# Reading a nanobody interface with a mycobacterial DUF732 protein

Our starting design was a 124-residue nanobody with no convincing modelled position on its target, a DUF732 domain-containing protein from Mycobacterium sp. 1245111.1. Every structure and binding effect you will meet here was inferred by computation, and none was observed.

The target, possibly one domain of the full protein: MGATLTAIALQGLLWFSTPTAHADPIDDRFLAALQSRQITYKSAEAAIAAAHQVCTELGEGRTKADVAQEVIDRSGLDPYHAGYFVGASVGAYCPQFSD

The starting nanobody: QVQLQESGGGLVQAGGSLRLSCAASGRTDILKAMGWFRQAPGKEREFVAAIKLSSGITYDADSVKGRFAISRDNAKNTVYLQMNSLKPEDTAVYYCAAKRGRSLSPRTDAYDYWGQGTQVTVSS

Computed backbone of the complex, before any changes:
């Protein structure tokens, strides 16, 4: 049963669980860095997931420029804020890719 | 302006170990990162591991994580690849690469200087 959407048995509640109950200091610092540049996001979990996606794509051999363009395309951030997002993501989760 | 010389390749039985060395010479002051790639016959050159020379931060490909370890000796301008638990699939020519930028990229086109390669053959 792949759909958590259907957990309505006996008491039929849809659960949209968020794993943010675990306060990871790295995640907190990352989110603070985004907030310092007033980068908005749908949720903390979505921002953190997008940061890990940045690291995954860099690990697959994509350039930082290409990854930043994808951030622009998916989020609507301007190029400055998209570049900042990529840099903050790398600093937090994949410093092997930092300059 | 920069020359890279690999050594330490050879024939080894599966499960064995081998240590590769790459000595950099020439204008080594411009190098910020070094790494290892490998190429098996008929395959594309693939990333193995890299290290930031100043900080020692490393990056290993998933296929070698836990088995291979990159290290450096800045006094000798040399990086090493310790290869443990070798498998026949590790058989390849191993190339040392170096770059002027600090990021540890798995892309071949990010590396400015290349060695001639050293053959590693793992027999089953």
């Amino acid at each position: 049963m792949g759909a958590t959407l259907t957990a309505i048995a006996l008491q039929g509640l849809l659960w949209f669980s968020t794993p943010t109950a675990h306060a990871d200091p790295i995640d907190d610092r990352f989110l603070a860095a985004l907030q310092s540049r007033q980068i908005t996001y749908k949720s903390a979990e979505a921002a953190i997931a997008a940061a890990h996606q940045v690291c995954t794509e860099l690990g697959e051999g994509r350039t930082k420029a290409d990854v930043a363009q994808e951030v622009i395309d998916r989020s609507g951030l301007d190029p400055y804020h998209a570049g900042y997002f990529v840099g903050a993501s790398v600093g937090a989760y994949c410093p092997q890719f930092s300059d | 302006q920069v020359q890279l010389q690999e050594s330490g390749g050879g024939l080894v039985q599966a499960g064995g170990s081998l240590r590769l060395s790459c000595a950099a010479s020439g204008r080594t002051d411009i190098l910020k990162a070094m790494g290892w790639f490998r190429q098996a016959p008929g395959k594309e050159r693939e990333f193995v591991a890299a290290i930031k020379l100043s900080s020692g931060i490393t990056y290993d490909a998933d296929s070698v994580k836990g088995r291979f370890a990159i290290s450096r000796d800045n006094a000798k301008n040399t990086v090493y690849l310790q290869m443990n638990s070798l498998k026949p699939e590790d058989t390849a020519v191993y190339y040392c690469a170096a770059k002027r930028g600090r990021s540890l990229s798995p892309r071949t086109d990010a590396y400015d200087y290349w060695g001639q390669g050293t053959q590693v053959t793992v027999s089953s």

Residues are numbered sequentially along each chain, without an antibody numbering scheme. Each step mutated the running best, initially this starting design, and was compared with it.

## Tyrosine 59 to aspartate, leucine 104 to proline

Predicted affinity fell after these mutations in the binder's CDR2 and CDR3 loops. They exchanged an aromatic ring for a negative charge and removed a backbone hydrogen-bond donor. Neither version had a reliable pose, so contacts could not explain the loss.

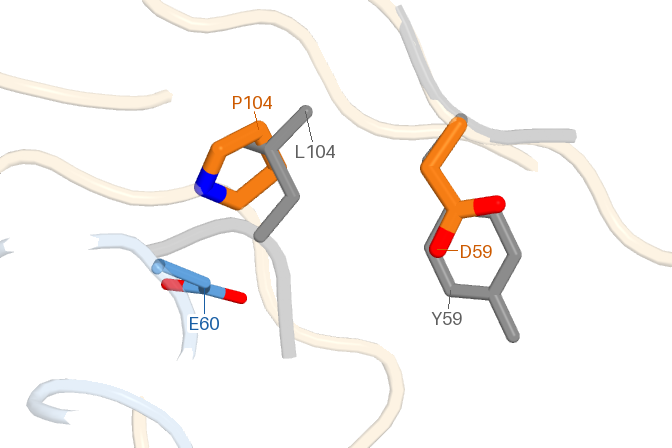
Tyrosine 59 to aspartate and leucine 104 to proline, old binder overlaid on the new pose, with old side chains gray, new ones orange and target Glu60 blue. In every panel, a dashed line is a polar contact in that particular model; some don't hold up in repeat predictions, and the text doesn't count them.

## Lysine 52 to tyrosine, tyrosine 59 to phenylalanine, arginine 102 to tyrosine, leucine 104 to valine

With these four mutations, the modelled interaction was undermined. CDR2 and CDR3 each traded a positive charge for an aromatic ring, but the placement stayed uncertain, and we could not single out a cause.

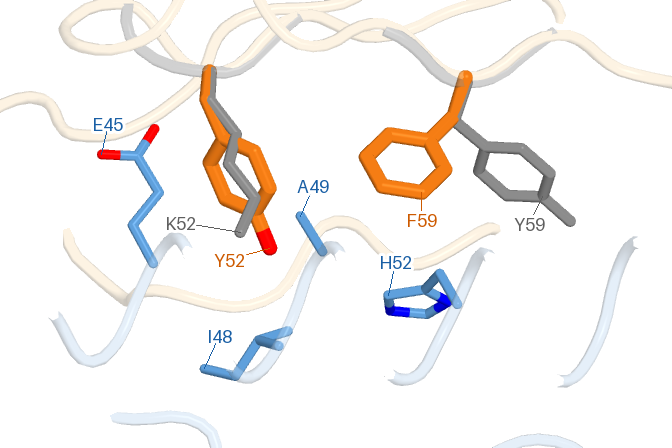
Tyrosine 59 to phenylalanine and lysine 52 to tyrosine, old binder overlaid on the new pose, with target Glu45, Ile48, Ala49 and His52.

## Isoleucine 57 to glutamate, threonine 58 to phenylalanine, tyrosine 59 to valine, arginine 107 to tyrosine

Against the target, this form was predicted to perform worse than the running best. It rewrote three consecutive CDR2 residues and removed a CDR3 charge, again without yielding an interface we could interpret.

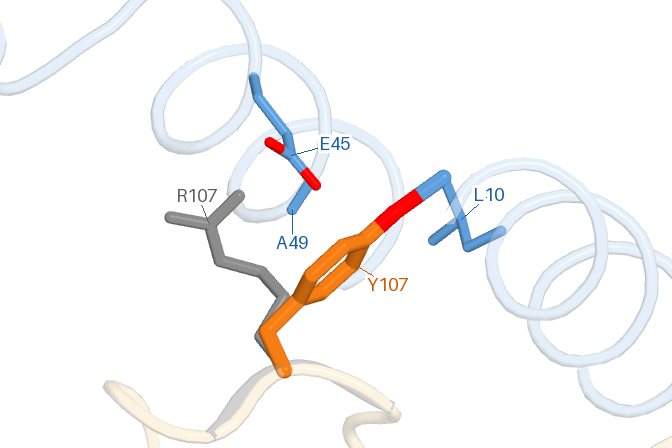
Arginine 107 to tyrosine, old binder overlaid on the new pose, with target Leu10, Glu45 and Ala49.

## Lysine 52 to threonine, leucine 104 to lysine, proline 106 to leucine, arginine 107 to threonine

Computed binding after these mutations was worse than that of the running best. They redistributed charge across CDR2 and CDR3 and lifted a proline's backbone constraint, yet the nanobody remained unsettled.

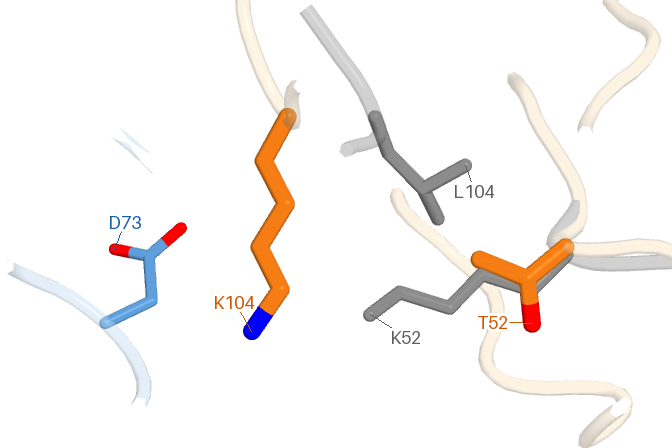
Leucine 104 to lysine and lysine 52 to threonine, old binder overlaid on the new pose, with target Asp73.

## Serine 103 to asparagine

Predicted affinity dropped after this single CDR3 mutation. Asparagine offered a longer polar side chain, but there were no dependable contacts to compare. We were still on the starting design.

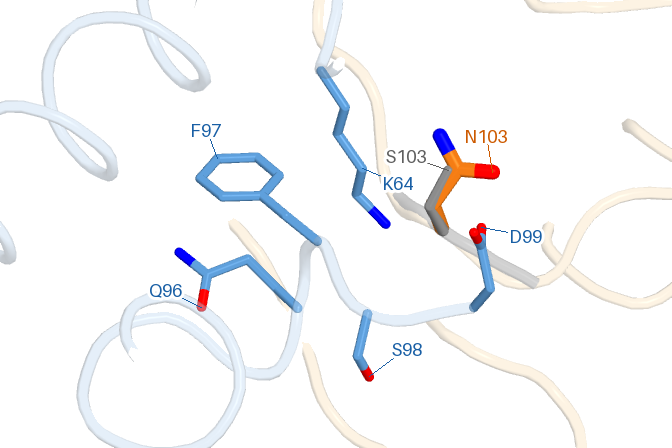
Serine 103 to asparagine, with target Lys64, Gln96, Phe97, Ser98 and Asp99.

## Serine 105 to threonine

Owing to this CDR3 mutation, the predicted interaction was greatly reinforced, and Thr105 was carried forward. Now we had a credible pose on the target's C-terminal loop, with binder Lys52, Tyr59, Ser103 and Leu104 engaging the stretch from Pro95 to Ser98.

Notice that Thr105 itself only grazed target Phe97, too little to explain such a gain. Threonine adds a methyl group that restricts backbone freedom, so it may have steadied CDR3 in a useful shape.

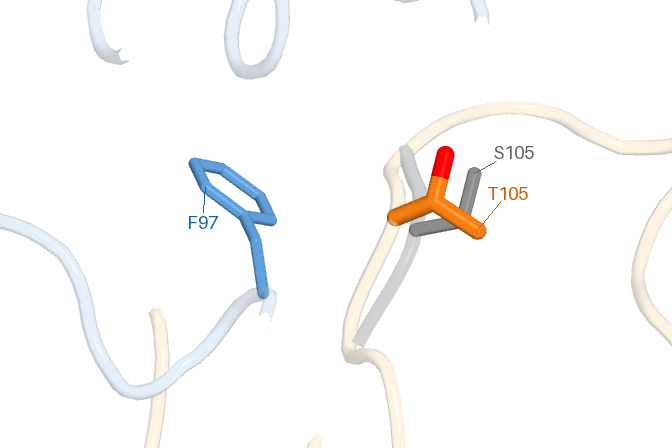
Serine 105 to threonine, with target Phe97.

## Tyrosine 59 to histidine, serine 103 to arginine

This form was predicted to perform far worse than the running best. In CDR2, His59 lay against target Gln96 and Phe97, as tyrosine had. In CDR3, Arg103 still touched Phe97 and gained a salt bridge to target Asp99, but it lost serine's hydrogen bond to the Phe97 backbone and pressed against the positively charged target Lys64. Repulsion may have outweighed the salt bridge, although histidine could share the blame.

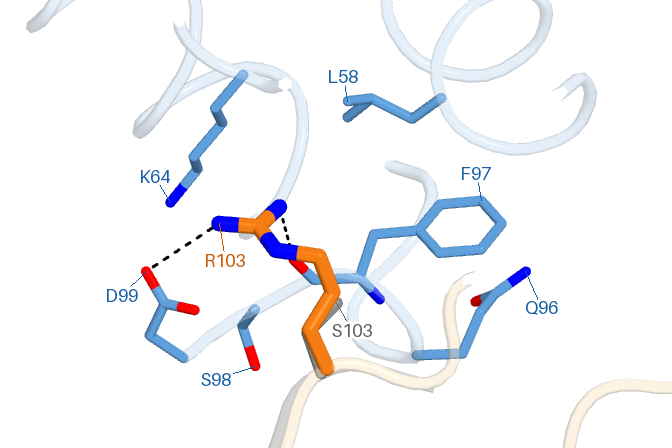
Serine 103 to arginine, with target Leu58, Lys64, Gln96, Phe97, Ser98 and Asp99.

## Lysine 52 to serine, threonine 58 to serine, serine 103 to glycine, leucine 104 to phenylalanine

Modelled binding of this variant was worse than that of the running best, and the pose changed. Binder Lys52 had hydrogen-bonded to target Pro95 and Ser98, Ser103 to Phe97, and Leu104, backbone to backbone, to Gln96. Thr58 had brushed Gln96.

Now Ser52 bonded to target Asp28, Phe104 rested on Asp28, Leu31 and Ala32, Gly103 skimmed Leu31 and Tyr41, and Ser58 had no lasting partner. Shortening the side chains at 52 and 103 plausibly released the original site.

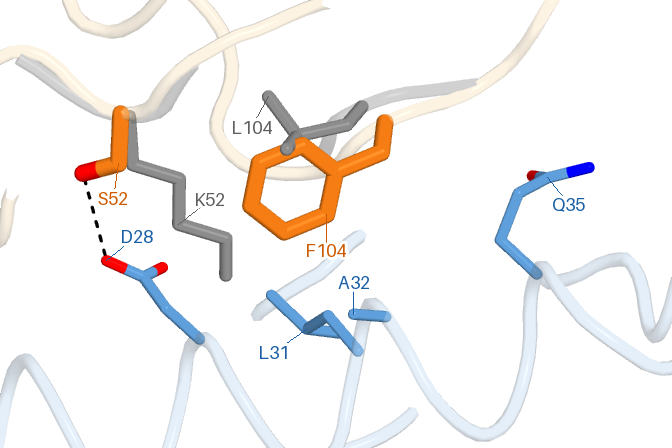
Leucine 104 to phenylalanine and lysine 52 to serine, old binder overlaid on the new pose, with target Asp28, Leu31, Ala32 and Gln35.

## Tyrosine 59 to phenylalanine, serine 103 to asparagine

Predicted affinity improved after this pair, and both were carried forward. Without the hydroxyl, the binder's ring kept its contacts with target Gln96 and Phe97 and also met Gly59, a helix residue with no side chain to obstruct it. Asn103 stayed against Phe97 but lacked serine's hydrogen bond.

Closer ring packing was a reasonable explanation, though neither mutation was isolated here. Remember that Asn103 had fared worse in the starting design, so context may have mattered.

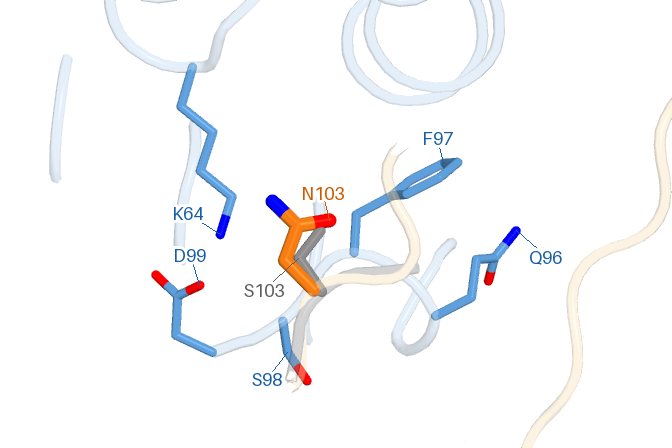
Serine 103 to asparagine, with target Lys64, Gln96, Phe97, Ser98 and Asp99.

## Isoleucine 57 to leucine, alanine 110 to serine

The computed interaction was essentially undisturbed by these mutations, and the running best stood. In CDR2, Leu57 reached target Pro95 as well as Gln96, which isoleucine already touched. CDR3 position 110 had no persistent target contact with either side chain.

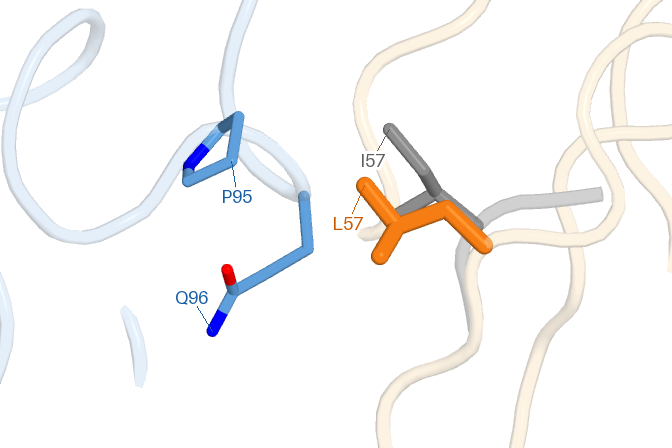
Isoleucine 57 to leucine, with target Pro95 and Gln96.

## Isoleucine 57 to leucine

Taken alone, the leucine form was predicted to perform on a par with the running best, and was not kept. The added contact with target Pro95 reappeared, so an extra contact need not bring a gain. Either branching pattern seemed to suit this spot.

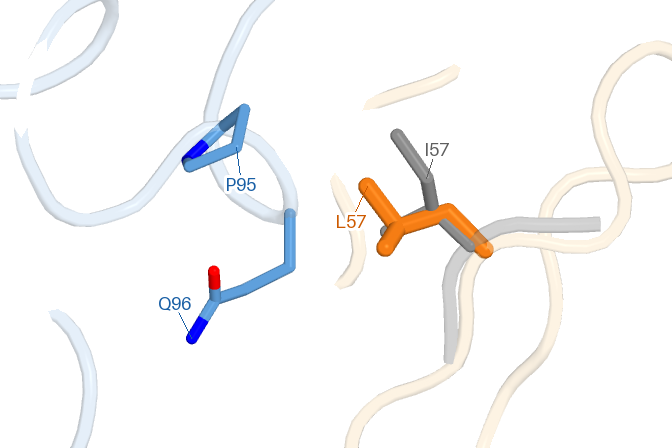
Isoleucine 57 to leucine, with target Pro95 and Gln96.

## Phenylalanine 59 to tryptophan

Predicted binding after this CDR2 mutation was far worse than that of the running best. Phenylalanine had nestled against target Gly59, Gln96 and Phe97; with tryptophan, the pose became unreliable. Since tyrosine and histidine had also been accommodated there, the double ring was probably too bulky.

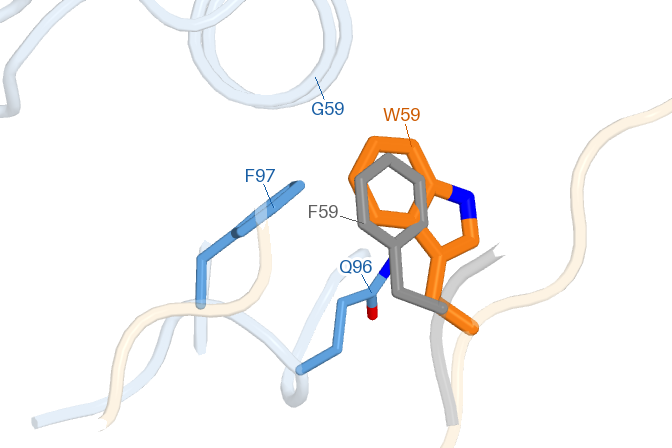
Phenylalanine 59 to tryptophan, with target Gly59, Gln96 and Phe97.

## Threonine 58 to alanine, phenylalanine 59 to histidine, leucine 104 to arginine, threonine 105 to valine

Computed affinity fell sharply after these mutations, and no trustworthy pose remained. They altered the binder's ring at 59, the leucine that lay on and bonded to target Gln96, and two threonines with only glancing contacts. Valine kept threonine's branching without its hydroxyl, but four simultaneous changes could not tell us whether that mattered.

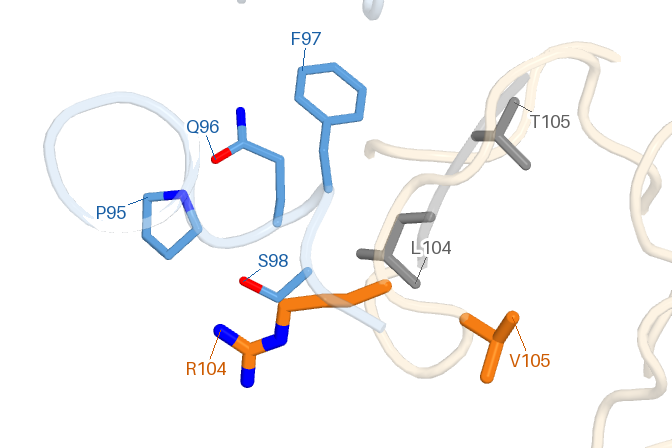
Leucine 104 to arginine and threonine 105 to valine, with target Pro95, Gln96, Phe97 and Ser98.

## Lysine 52 to arginine, isoleucine 57 to leucine, arginine 100 to aspartate, alanine 110 to serine

These mutations reinforced the predicted interaction, and all four were carried forward. Lys52 had bonded to the target backbone at Pro95 and Ser98 and to the Ser98 side chain, while resting on Gln96. Arg52 bonded solely to backbone, now including Gln96, which suits a guanidinium group able to donate in several directions. Leu57 again reached Pro95, and the unmutated binder Asn103 gained a hydrogen bond to the Phe97 backbone.

Leu57 and Ser110 had earlier been neutral, which pointed toward Arg52 or Asp100. Like position 110, CDR3 position 100 made no stable target contact before or after, but its charge reversal could have acted indirectly.

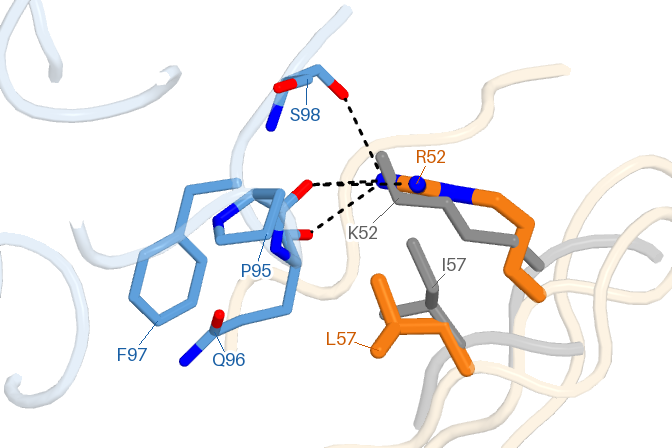
Lysine 52 to arginine and isoleucine 57 to leucine, with target Pro95, Gln96, Phe97 and Ser98.

## Leucine 57 to tryptophan, phenylalanine 59 to leucine

Against the target, this form was expected to perform far worse than the running best. The two CDR2 residues had together covered target Gly59 and Pro95 through Phe97, and now the placement was uncertain. Crowding at 57, loss of the flat ring at 59, or both could have been responsible.

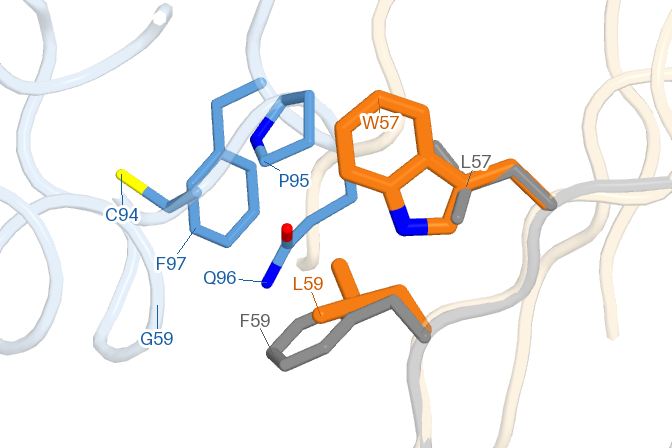
Leucine 57 to tryptophan and phenylalanine 59 to leucine, overlaid on the earlier pose, with target Gly59, Cys94, Pro95, Gln96 and Phe97.

## Arginine 52 to glutamine, asparagine 103 to glutamine, leucine 104 to phenylalanine, threonine 105 to leucine

Modelled binding of this variant was far worse than that of the running best, with no dependable pose. Binder residues 52, 103 and 104 had all hydrogen-bonded to the backbone of the target's terminal loop. Shortening the first, lengthening the second and enlarging the third, along with its neighbour at 105, may have pulled that network out of register.

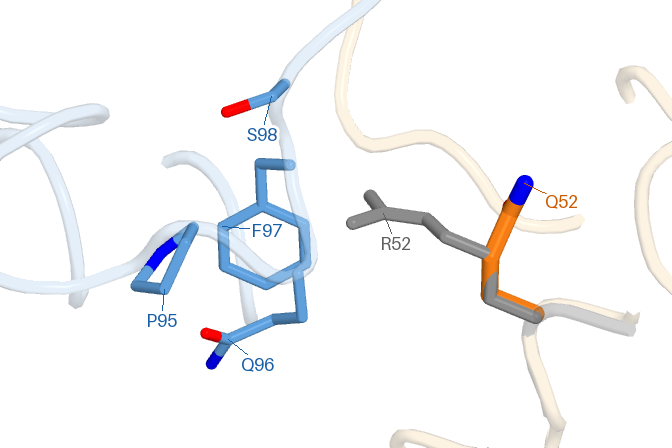
Arginine 52 to glutamine, overlaid on the earlier pose, with target Pro95, Gln96, Phe97 and Ser98.

## Phenylalanine 59 to tyrosine, asparagine 103 to serine, proline 106 to serine, arginine 107 to serine

Predicted affinity was greatly reduced after these mutations, and the pose lost its definition. Tyr59 and Ser103 had worked at this site before, so suspicion fell on the other two, without proof. In CDR3, Pro106 had lain against target Gly59 and Gly61, while Arg107 bonded to the Gly61 backbone and leaned on Thr63. Serines would offer neither the rigidity nor the reach.

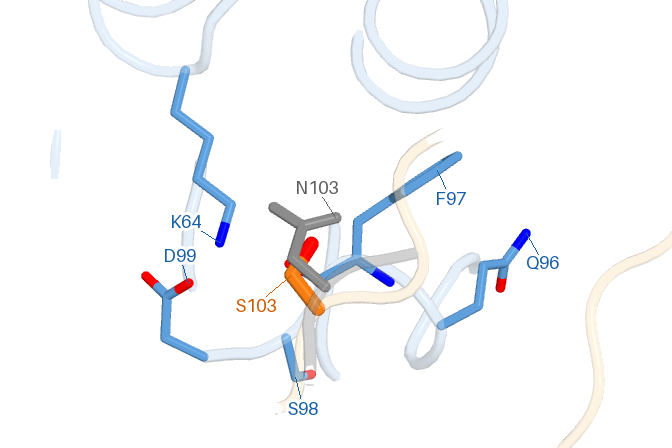
Asparagine 103 to serine, with target Lys64, Gln96, Phe97, Ser98 and Asp99.

## What this target wants

The best design overall carried Arg52, Leu57, Phe59, Asp100, Asn103, Thr105 and Ser110. It had a confidently modelled interface and far better predicted binding than the start.

Its sequence: QVQLQESGGGLVQAGGSLRLSCAASGRTDILKAMGWFRQAPGKEREFVAAIRLSSGLTFDADSVKGRFAISRDNAKNTVYLQMNSLKPEDTAVYYCAAKDGRNLTPRTDSYDYWGQGTQVTVSS

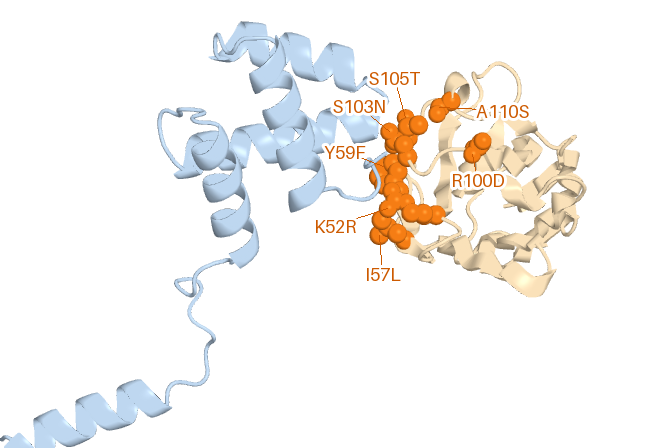
The whole final complex, target pale blue and binder pale orange, with side chains that differ from the start as orange spheres.

So what should you take away? The predictions favor a binder that hydrogen-bonds to the target's exposed backbone from Pro95 to Asp99. That meant a long donor, arginine, at binder position 52, a compact polar residue at 103, and leucine at 104 pairing its backbone with Gln96. Binder Arg102, unchanged from the start, lay on Asp99 and bonded to its backbone.

Around that network, they favor leucine or isoleucine at 57, phenylalanine at 59, and Pro106 and Arg107 covering target Gly59, Gly61 and Thr63. They strongly favor threonine over serine at 105, despite its slight contact.

They argue against tryptophan at 59 and, less certainly because the mutations came in groups, against bulk at 57, positive charge at 103 beside target Lys64, and trimming the side chains at 52, 106 and 107.